Client: What chemical problem does this site on the phage gp6-like head-tail connector protein, from Hyphomicrobiales, pose for a nanobody?

Consultant: Its helices and loops mix oily side chains with charges and polar backbone. A binder must cover the oily parts while compensating any polar group it takes out of water.

Client: Here is the target: MSTISLEDVKAHMNVTIDDDDALIQSKIDAAEEWVGNYTGKALSRYESDTPSASVPESLKEAVRQLVAWLYQNREASIATQNITIILESSPGLFDLMRPHREWVF

And the starting nanobody: EVQLVESGGGVVQPGRSLRLSCAASGFTLSNYEMHWVRQAPGKGLEWIGNIFLLDLKDYNPSLKSLVTISRDDSTNTLYLQMNSLRAEDTAIYYCARDEGDAGTLGYKGGILAYWGKGTLVTVSS

Backbone model:
């Protein structure tokens, strides 16, 4: 289950129709997974690991920006070559995520 | 074949600076997340920092003021600049390439799949 609601993301993208709901939801799921892989902590674990904490607003915003990009570029996926394009198009995206990275050796 | 060769180590006096090199072959350096890691005698591995796509960099907070990571794409070479060296910085220094499942959601930052043989830095008066 996604942490960021479909309604939240649709509002972010100013999408008012329901025709693409399943597509947008699949992009939310992909974006949340990639953000969790980049930071080293799945978004779903913020609530389960720290009862008083929630998903940081900066990570929620990163997901919204990723979904907006993926929705605008519907045939694209979160792949290594697309990540470079996303970085060039949305350089602030990584500033939202980078403070939340955890390292594992 | 992926190869990483570190160089530039040696004996250096405390307080001095040193730049290490990591020559990469078999892949384009700028397309991968690259790391520097060190191992002091009798100790475990310590992560120094990384450089990600488009020169995004992070450092171990305890080392951040002392080190700088850079790369030269024209020579496919990664660098580690170390300043104000101390005896506790004596270690074998490795460069390593992160591994992710390219083109999928399987990317996992911080999984170091390819390593060089390391270069020894000894900080001694």
């Amino acid at each position: 289950m996604s942490t960021i609601s479909l309604e939240d993301v649709k509002a972010h993208m100013n999408v008012t129709i329901d025709d693409d709901d399943a597509l947008i939801q699949s992009k939310i799921d992909a974006a949340e997974e990639w953000v969790g892989n980049y930071t080293g902590k799945a978004l779903s674990r913020y609530e389960s690991d720290t009862p008083s904490a929630s998903v940081p607003e900066s990570l929620k915003e990163a997901v919204r920006q990723l979904v907006a990009w993926l929705y605008q570029n519907r045939e694209a996926s979160i792949a290594t070559q697309n990540i470079t394009i996303i970085l060039e198009s949305s350089p602030g995206l990584f500033d939202l995520m980078r403070p939340h990275r955890e390292w594992v050796f | 074949e992926v190869q990483l060769v570190e160089s530039g180590g040696g004996v250096v006096q405390p307080g001095r600076s040193l730049r290490l090199s990591c020559a990469a072959s078999g892949f384009t350096l700028s397309n991968y997340e690259m790391h520097w890691v060190r191992q002091a005698p009798g100790k475990g591995l310590e992560w120094i920092g990384n450089i990600f796509l488009l020169d995004l960099k992070d450092y171990n907070p305890s080392l951040k003021s002392l080190v700088t990571i850079s790369r030269d794409d024209s020579t496919n070479t990664l660098y580690l600049q170390m300043n104000s060296l101390r005896a506790e910085d004596t270690a074998i220094y490795y460069c390593a390439r992160d591994e992710g499942d390219a083109g999928t959601l399987g990317y996992k930052g911080g999984i170091l799949a390819y390593w060089g043989k390391g270069t020894l830095v000894t900080v001694s008066s």

Consultant: All structures and effects here are computed, not measured. Numbering is sequential along each chain, with no antibody scheme. Each step alters the parent, the best nanobody so far, and is compared with it.

Client: The first step is T104S, in CDR3. What happens?

Consultant: The starting design has no reliable placement on the target, so the threonine's contacts are unknown. Predicted binding is essentially unchanged, and the parent stays. The serine only grazes target W34, Q81 and I83, which suggests that losing a methyl group matters little here.

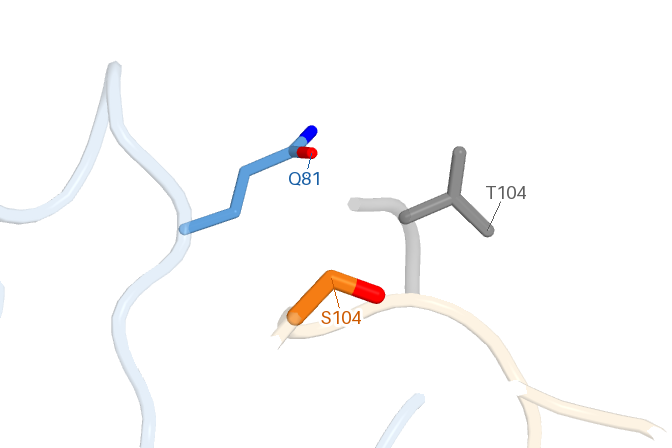
T104S near target Q81, with the old binder laid onto the new pose, the old side chain gray, the new one orange and the target residue blue. Here and below, any dashes link polar atoms that lie close in one sampled model; the description keeps to bonds found in a majority of the models.

Client: And L105W, next door?

Consultant: The leucine's partners are equally unknown. The modelled interaction stays about the same, so the replacement is dropped. The tryptophan version also lacks a dependable pose, leaving no contacts to interpret.

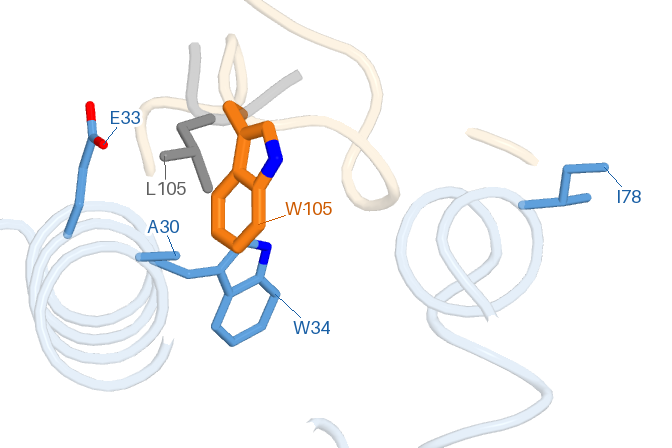
L105W with target A30, E33, W34 and I78.

Client: What about E33W, in CDR1?

Consultant: The glutamate has no assignable contacts in this parent. Replacing it is computed to be unfavorable, and it stays. The variant's placement is uncertain too, so contacts cannot explain the loss.

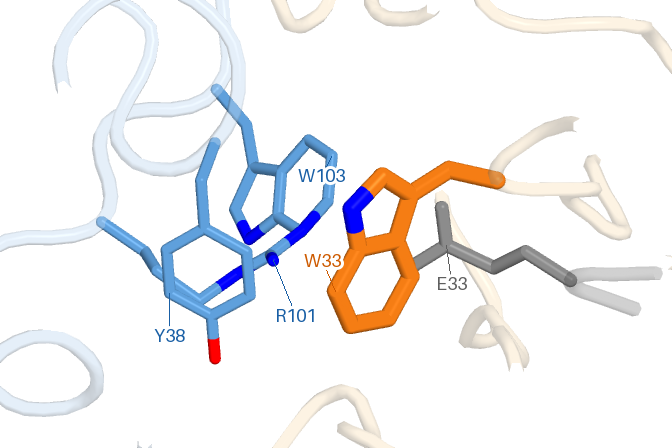
E33W with target Y38, R101 and W103.

Client: How does H35I+G110N+L112A fare?

Consultant: That alters one CDR1 and two CDR3 residues, none with known partners. Predicted binding is improved, and this becomes the parent. A defined pose appears, with binder I35 against target W103. Binder N110 touches target G40, E102 and W103, hydrogen bonds to the backbone of that E102, and pairs backbone to backbone with target V104. Binder A112 brushes target V104 and F105. Together they probably anchor the target's C-terminal tail, though no single replacement can take the credit.

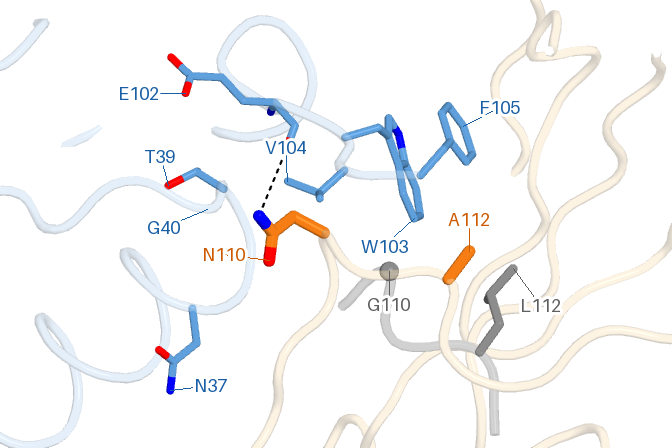
G110N+L112A with target N37, T39, G40, E102, W103, V104 and F105.

Client: Next is L29F+N31L+T104S. What do the old residues touch?

Consultant: In CDR1, L29 has no lasting contact and N31 grazes target T80, while T104 in CDR3 skims target W34, I78 and A79. The modelled interaction gets stronger, and all three replacements are carried forward. None of the new residues holds a steady contact. Elsewhere, binder I111 settles against target V104, and binder Y107 loses a hydrogen bond to target R101. The benefit may come through loop shape, but the contacts don't establish that.

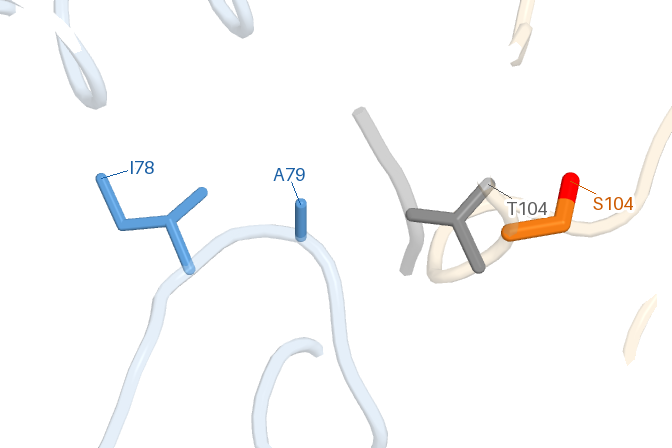
T104S with target I78 and A79.

Client: What does G106D do?

Consultant: This CDR3 glycine has no regular target partner. Predicted binding is about unchanged, and the parent is retained. The aspartate finds no partner either. Binder L53 gains contact with target L87 and the binder's G109 backbone bonds to target R101, while binder I111 leaves target V104. These shifts may cancel out.

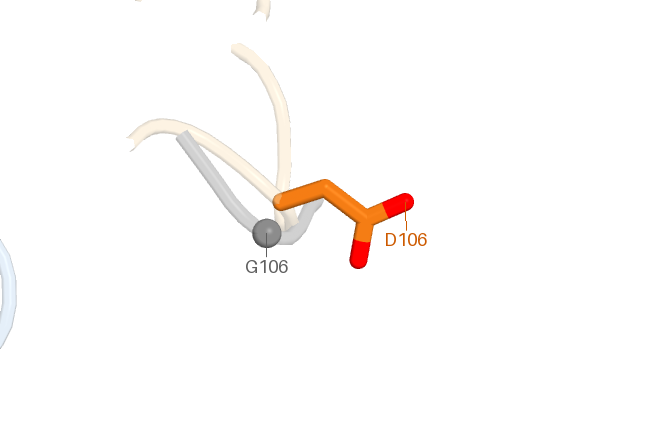
G106D, with no target residue close enough to be drawn.

Client: And L54N, in CDR2?

Consultant: The leucine rests against target L87 and E88. The step is computed to be roughly neutral and is not kept. Asparagine lies against target T84 and L87, so the position seems to tolerate a polar residue of similar size.

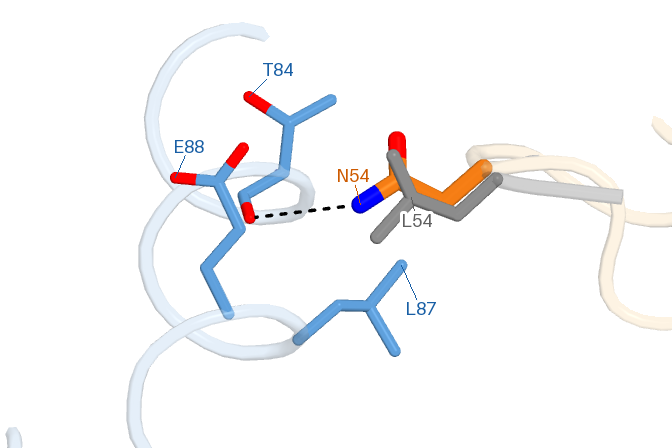
L54N with target T84, L87 and E88.

Client: What about F52I+S104K+I111T?

Consultant: F52, in CDR2, sits among target W34, Y38, L87 and F94. In CDR3, S104 has no steady partner and I111 touches target V104. The modelled interaction gets much weaker, so the parent stands. No reliable pose remains. Removing a ring from an aromatic cluster is a plausible cause, but the added charge or the threonine could contribute.

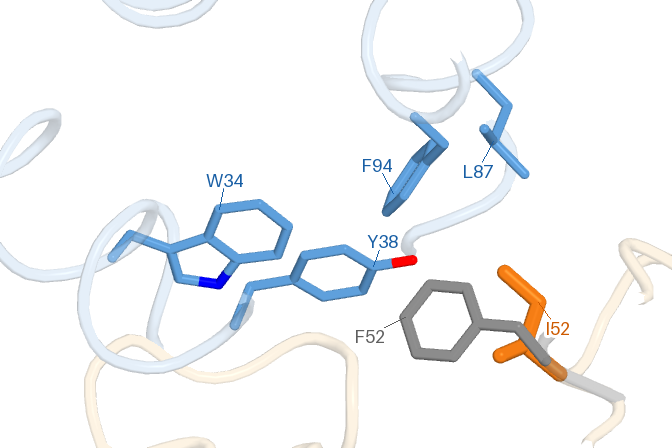
F52I with target W34, Y38, L87 and F94.

Client: How about L54G+A102P+G103L?

Consultant: Binder L54 touches target L87 and E88. In CDR3, A102 meets target I83 and hydrogen bonds through its backbone to target W34, while G103 skims target A79, T80 and I83. Predicted binding is sharply reduced, and the set is discarded. The nanobody loses its defined placement. Proline and leucine may distort the CDR3 turn while glycine removes CDR2 packing, but their effects can't be separated.

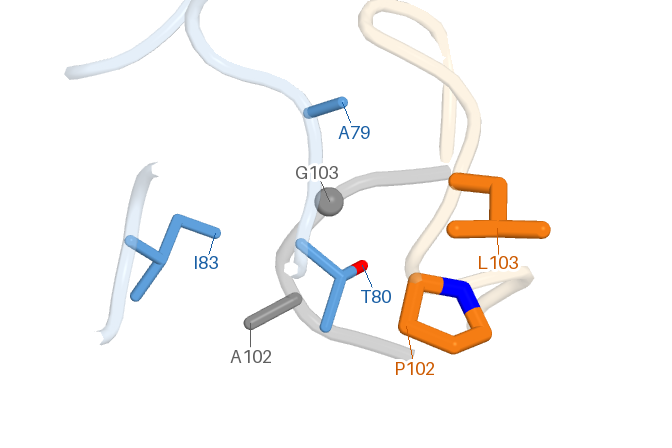
A102P+G103L with target A79, T80 and I83.

Client: I35H+N110G+A112L restores three starting residues. What does it replace?

Consultant: In this parent, I35 grazes target F105. Binder N110 lies along target R101, E102 and W103, hydrogen bonding to that arginine and to the backbone of target T39 and E102. Binder N110 and A112 both pair with the backbone of target V104, and the alanine also touches target F105. The reversal is computed to be strongly unfavorable and is not adopted. The pose becomes uncertain again, supporting the idea that this trio secures the tail.

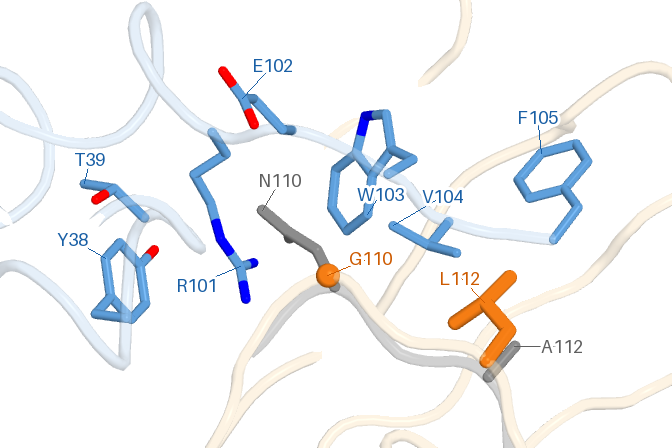
N110G+A112L with target Y38, T39, R101, E102, W103, V104 and F105.

Client: What happens with G103W?

Consultant: The glycine makes only glancing contact with target A79, T80 and I83. The modelled interaction gets weaker, so glycine stays. Tryptophan does press against target T80 and I83, but binder F52 loses contact with target L87. Bulk here may gain local packing at the expense of the fit nearby.

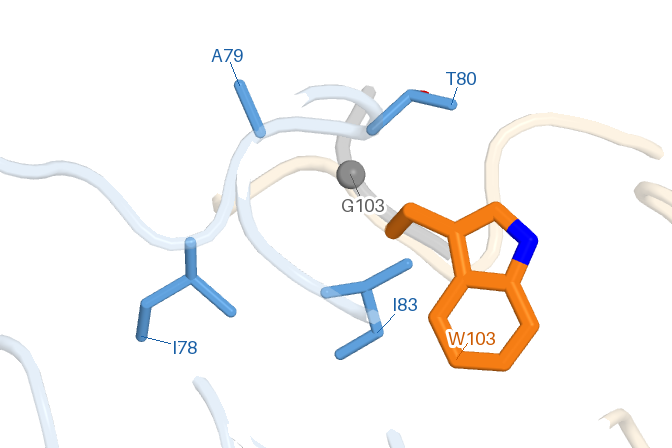
G103W with target I78, A79, T80 and I83.

Client: And A102V?

Consultant: The alanine has its backbone bond to target W34 and its contact with target I83. Predicted binding is reduced, and the parent remains. Valine keeps both interactions and adds packing against that tryptophan, so the contacts don't explain the result. Its branched side chain might strain the turn.

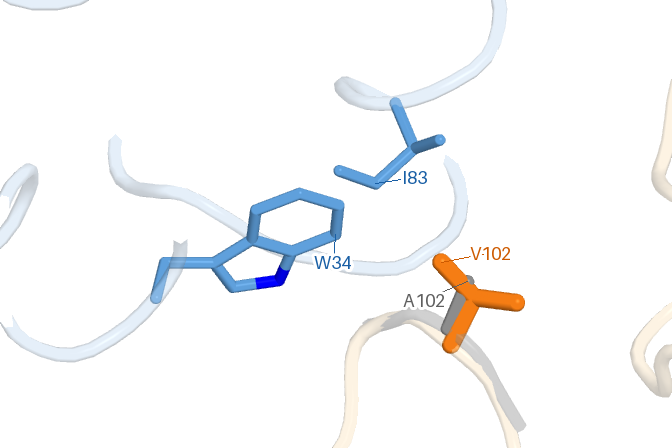
A102V with target W34 and I83.

Client: What about D98A, at the base of CDR3?

Consultant: The aspartate has no persistent contact with the target. Predicted binding is greatly improved, making this the new parent. Alanine has no steady contact either, but the binder's G109 backbone gains a hydrogen bond to target R101. Meanwhile binder N110 loses its packing with target W103, and target V104 loses both its contact with binder I111 and its backbone bond with binder A112. That exchange hardly accounts for the gain. Perhaps removing a poorly accommodated charge lets the loop settle.

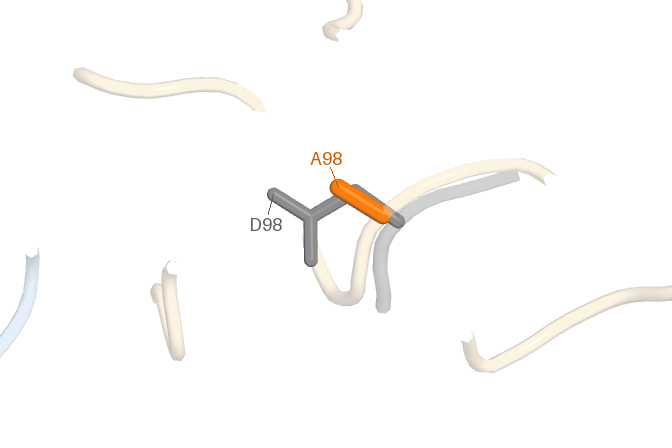
D98A, with no target residue near enough to be shown.

Client: How does D58Q do?

Consultant: This CDR2 aspartate lies against target R98 and forms a salt bridge with it. The replacement is computed to be unfavorable and is left behind. Glutamine still touches the arginine and hydrogen bonds to its backbone, while binder L54 loses target E88. A neutral hydrogen bond apparently does not make up for the charge pair.

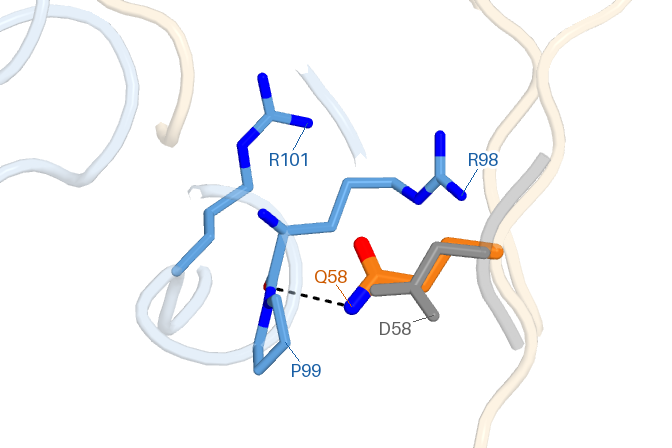
D58Q with target R98, P99 and R101.

Client: And E33K?

Consultant: The binder's glutamate now forms a salt bridge with target R101 and rests against target W103. The modelled interaction gets far weaker, and the parent is kept. Lysine preserves the tryptophan contact but puts a positive charge beside the arginine, so repulsion is the likely cause. That arginine loses its bond to binder G109 and gains a salt bridge with binder D58, which seems insufficient compensation. Losing the acid may also have mattered in E33W.

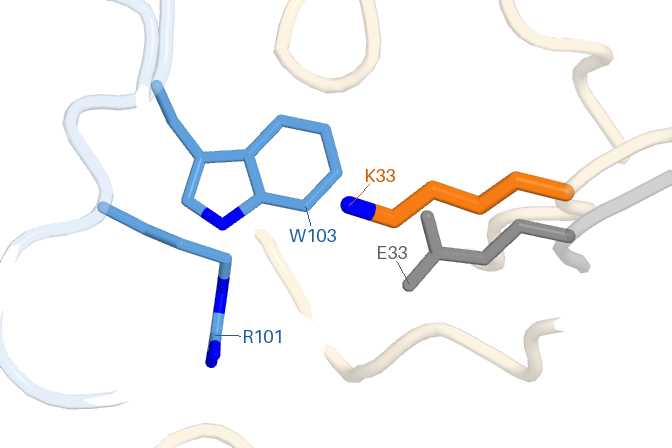
E33K with target R101 and W103.

Client: What about E33D+F52S+G109E?

Consultant: Binder E33 has those same partners, and F52 nestles among target Y38, L87 and F94. The backbone of G109, in CDR3, bonds to target R101 and to the backbone of target N37. Predicted binding is greatly reduced, and none of the three is kept. No trustworthy pose survives. A shorter acid, a missing ring and a side chain where glycine fits closely could each be responsible.

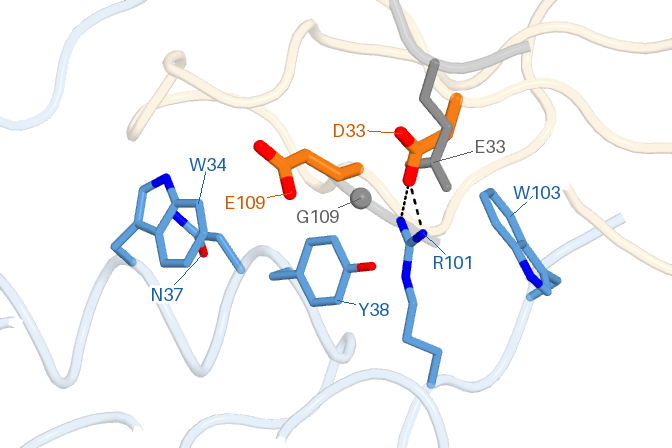
E33D+G109E with target W34, N37, Y38, R101 and W103.

Client: Which design comes out best overall?

Consultant: The one carrying L29F+N31L+H35I+D98A+T104S+G110N+L112A. Its predicted binding is greatly improved over the start, although confidence in the modelled interface is only moderate.

Its sequence is: EVQLVESGGGVVQPGRSLRLSCAASGFTFSLYEMIWVRQAPGKGLEWIGNIFLLDLKDYNPSLKSLVTISRDDSTNTLYLQMNSLRAEDTAIYYCARAEGDAGSLGYKGNIAAYWGKGTLVTVSS

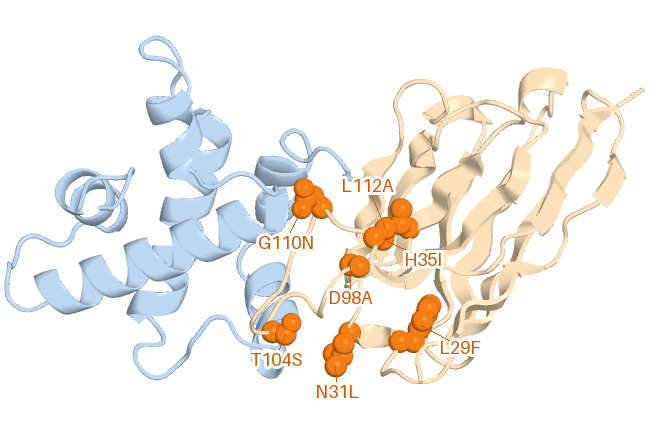
The whole final complex, with the target pale blue, the binder pale orange and the side chains that differ from the start as orange spheres.

Client: So what does this target want from a binder?

Consultant: The predictions favor covering two hydrophobic patches. On the tail, target W103 and F105 are covered by binder I35, N50 and A112, with framework V37, L45, W47 and W115, while binder N110 pairs with the tail's backbone. Isoleucine, asparagine and alanine at binder positions 35, 110 and 112 are supported as a group. On the helices, an aromatic residue at binder position 52 appears to suit target Y38, L87 and F94, though it is never replaced alone. Leucines flank it, and position 54 also accepts asparagine.

The predictions also favor acids at binder positions 33 and 58, facing target R101 and R98 respectively. In CDR3 they prefer small residues at 102 and 103, probably glycine at 109, and alanine over aspartate at 98, even without direct contact. They argue against neutralizing or reversing the two paired acids, and against enlarging 102 or 103 simply to touch more of the target.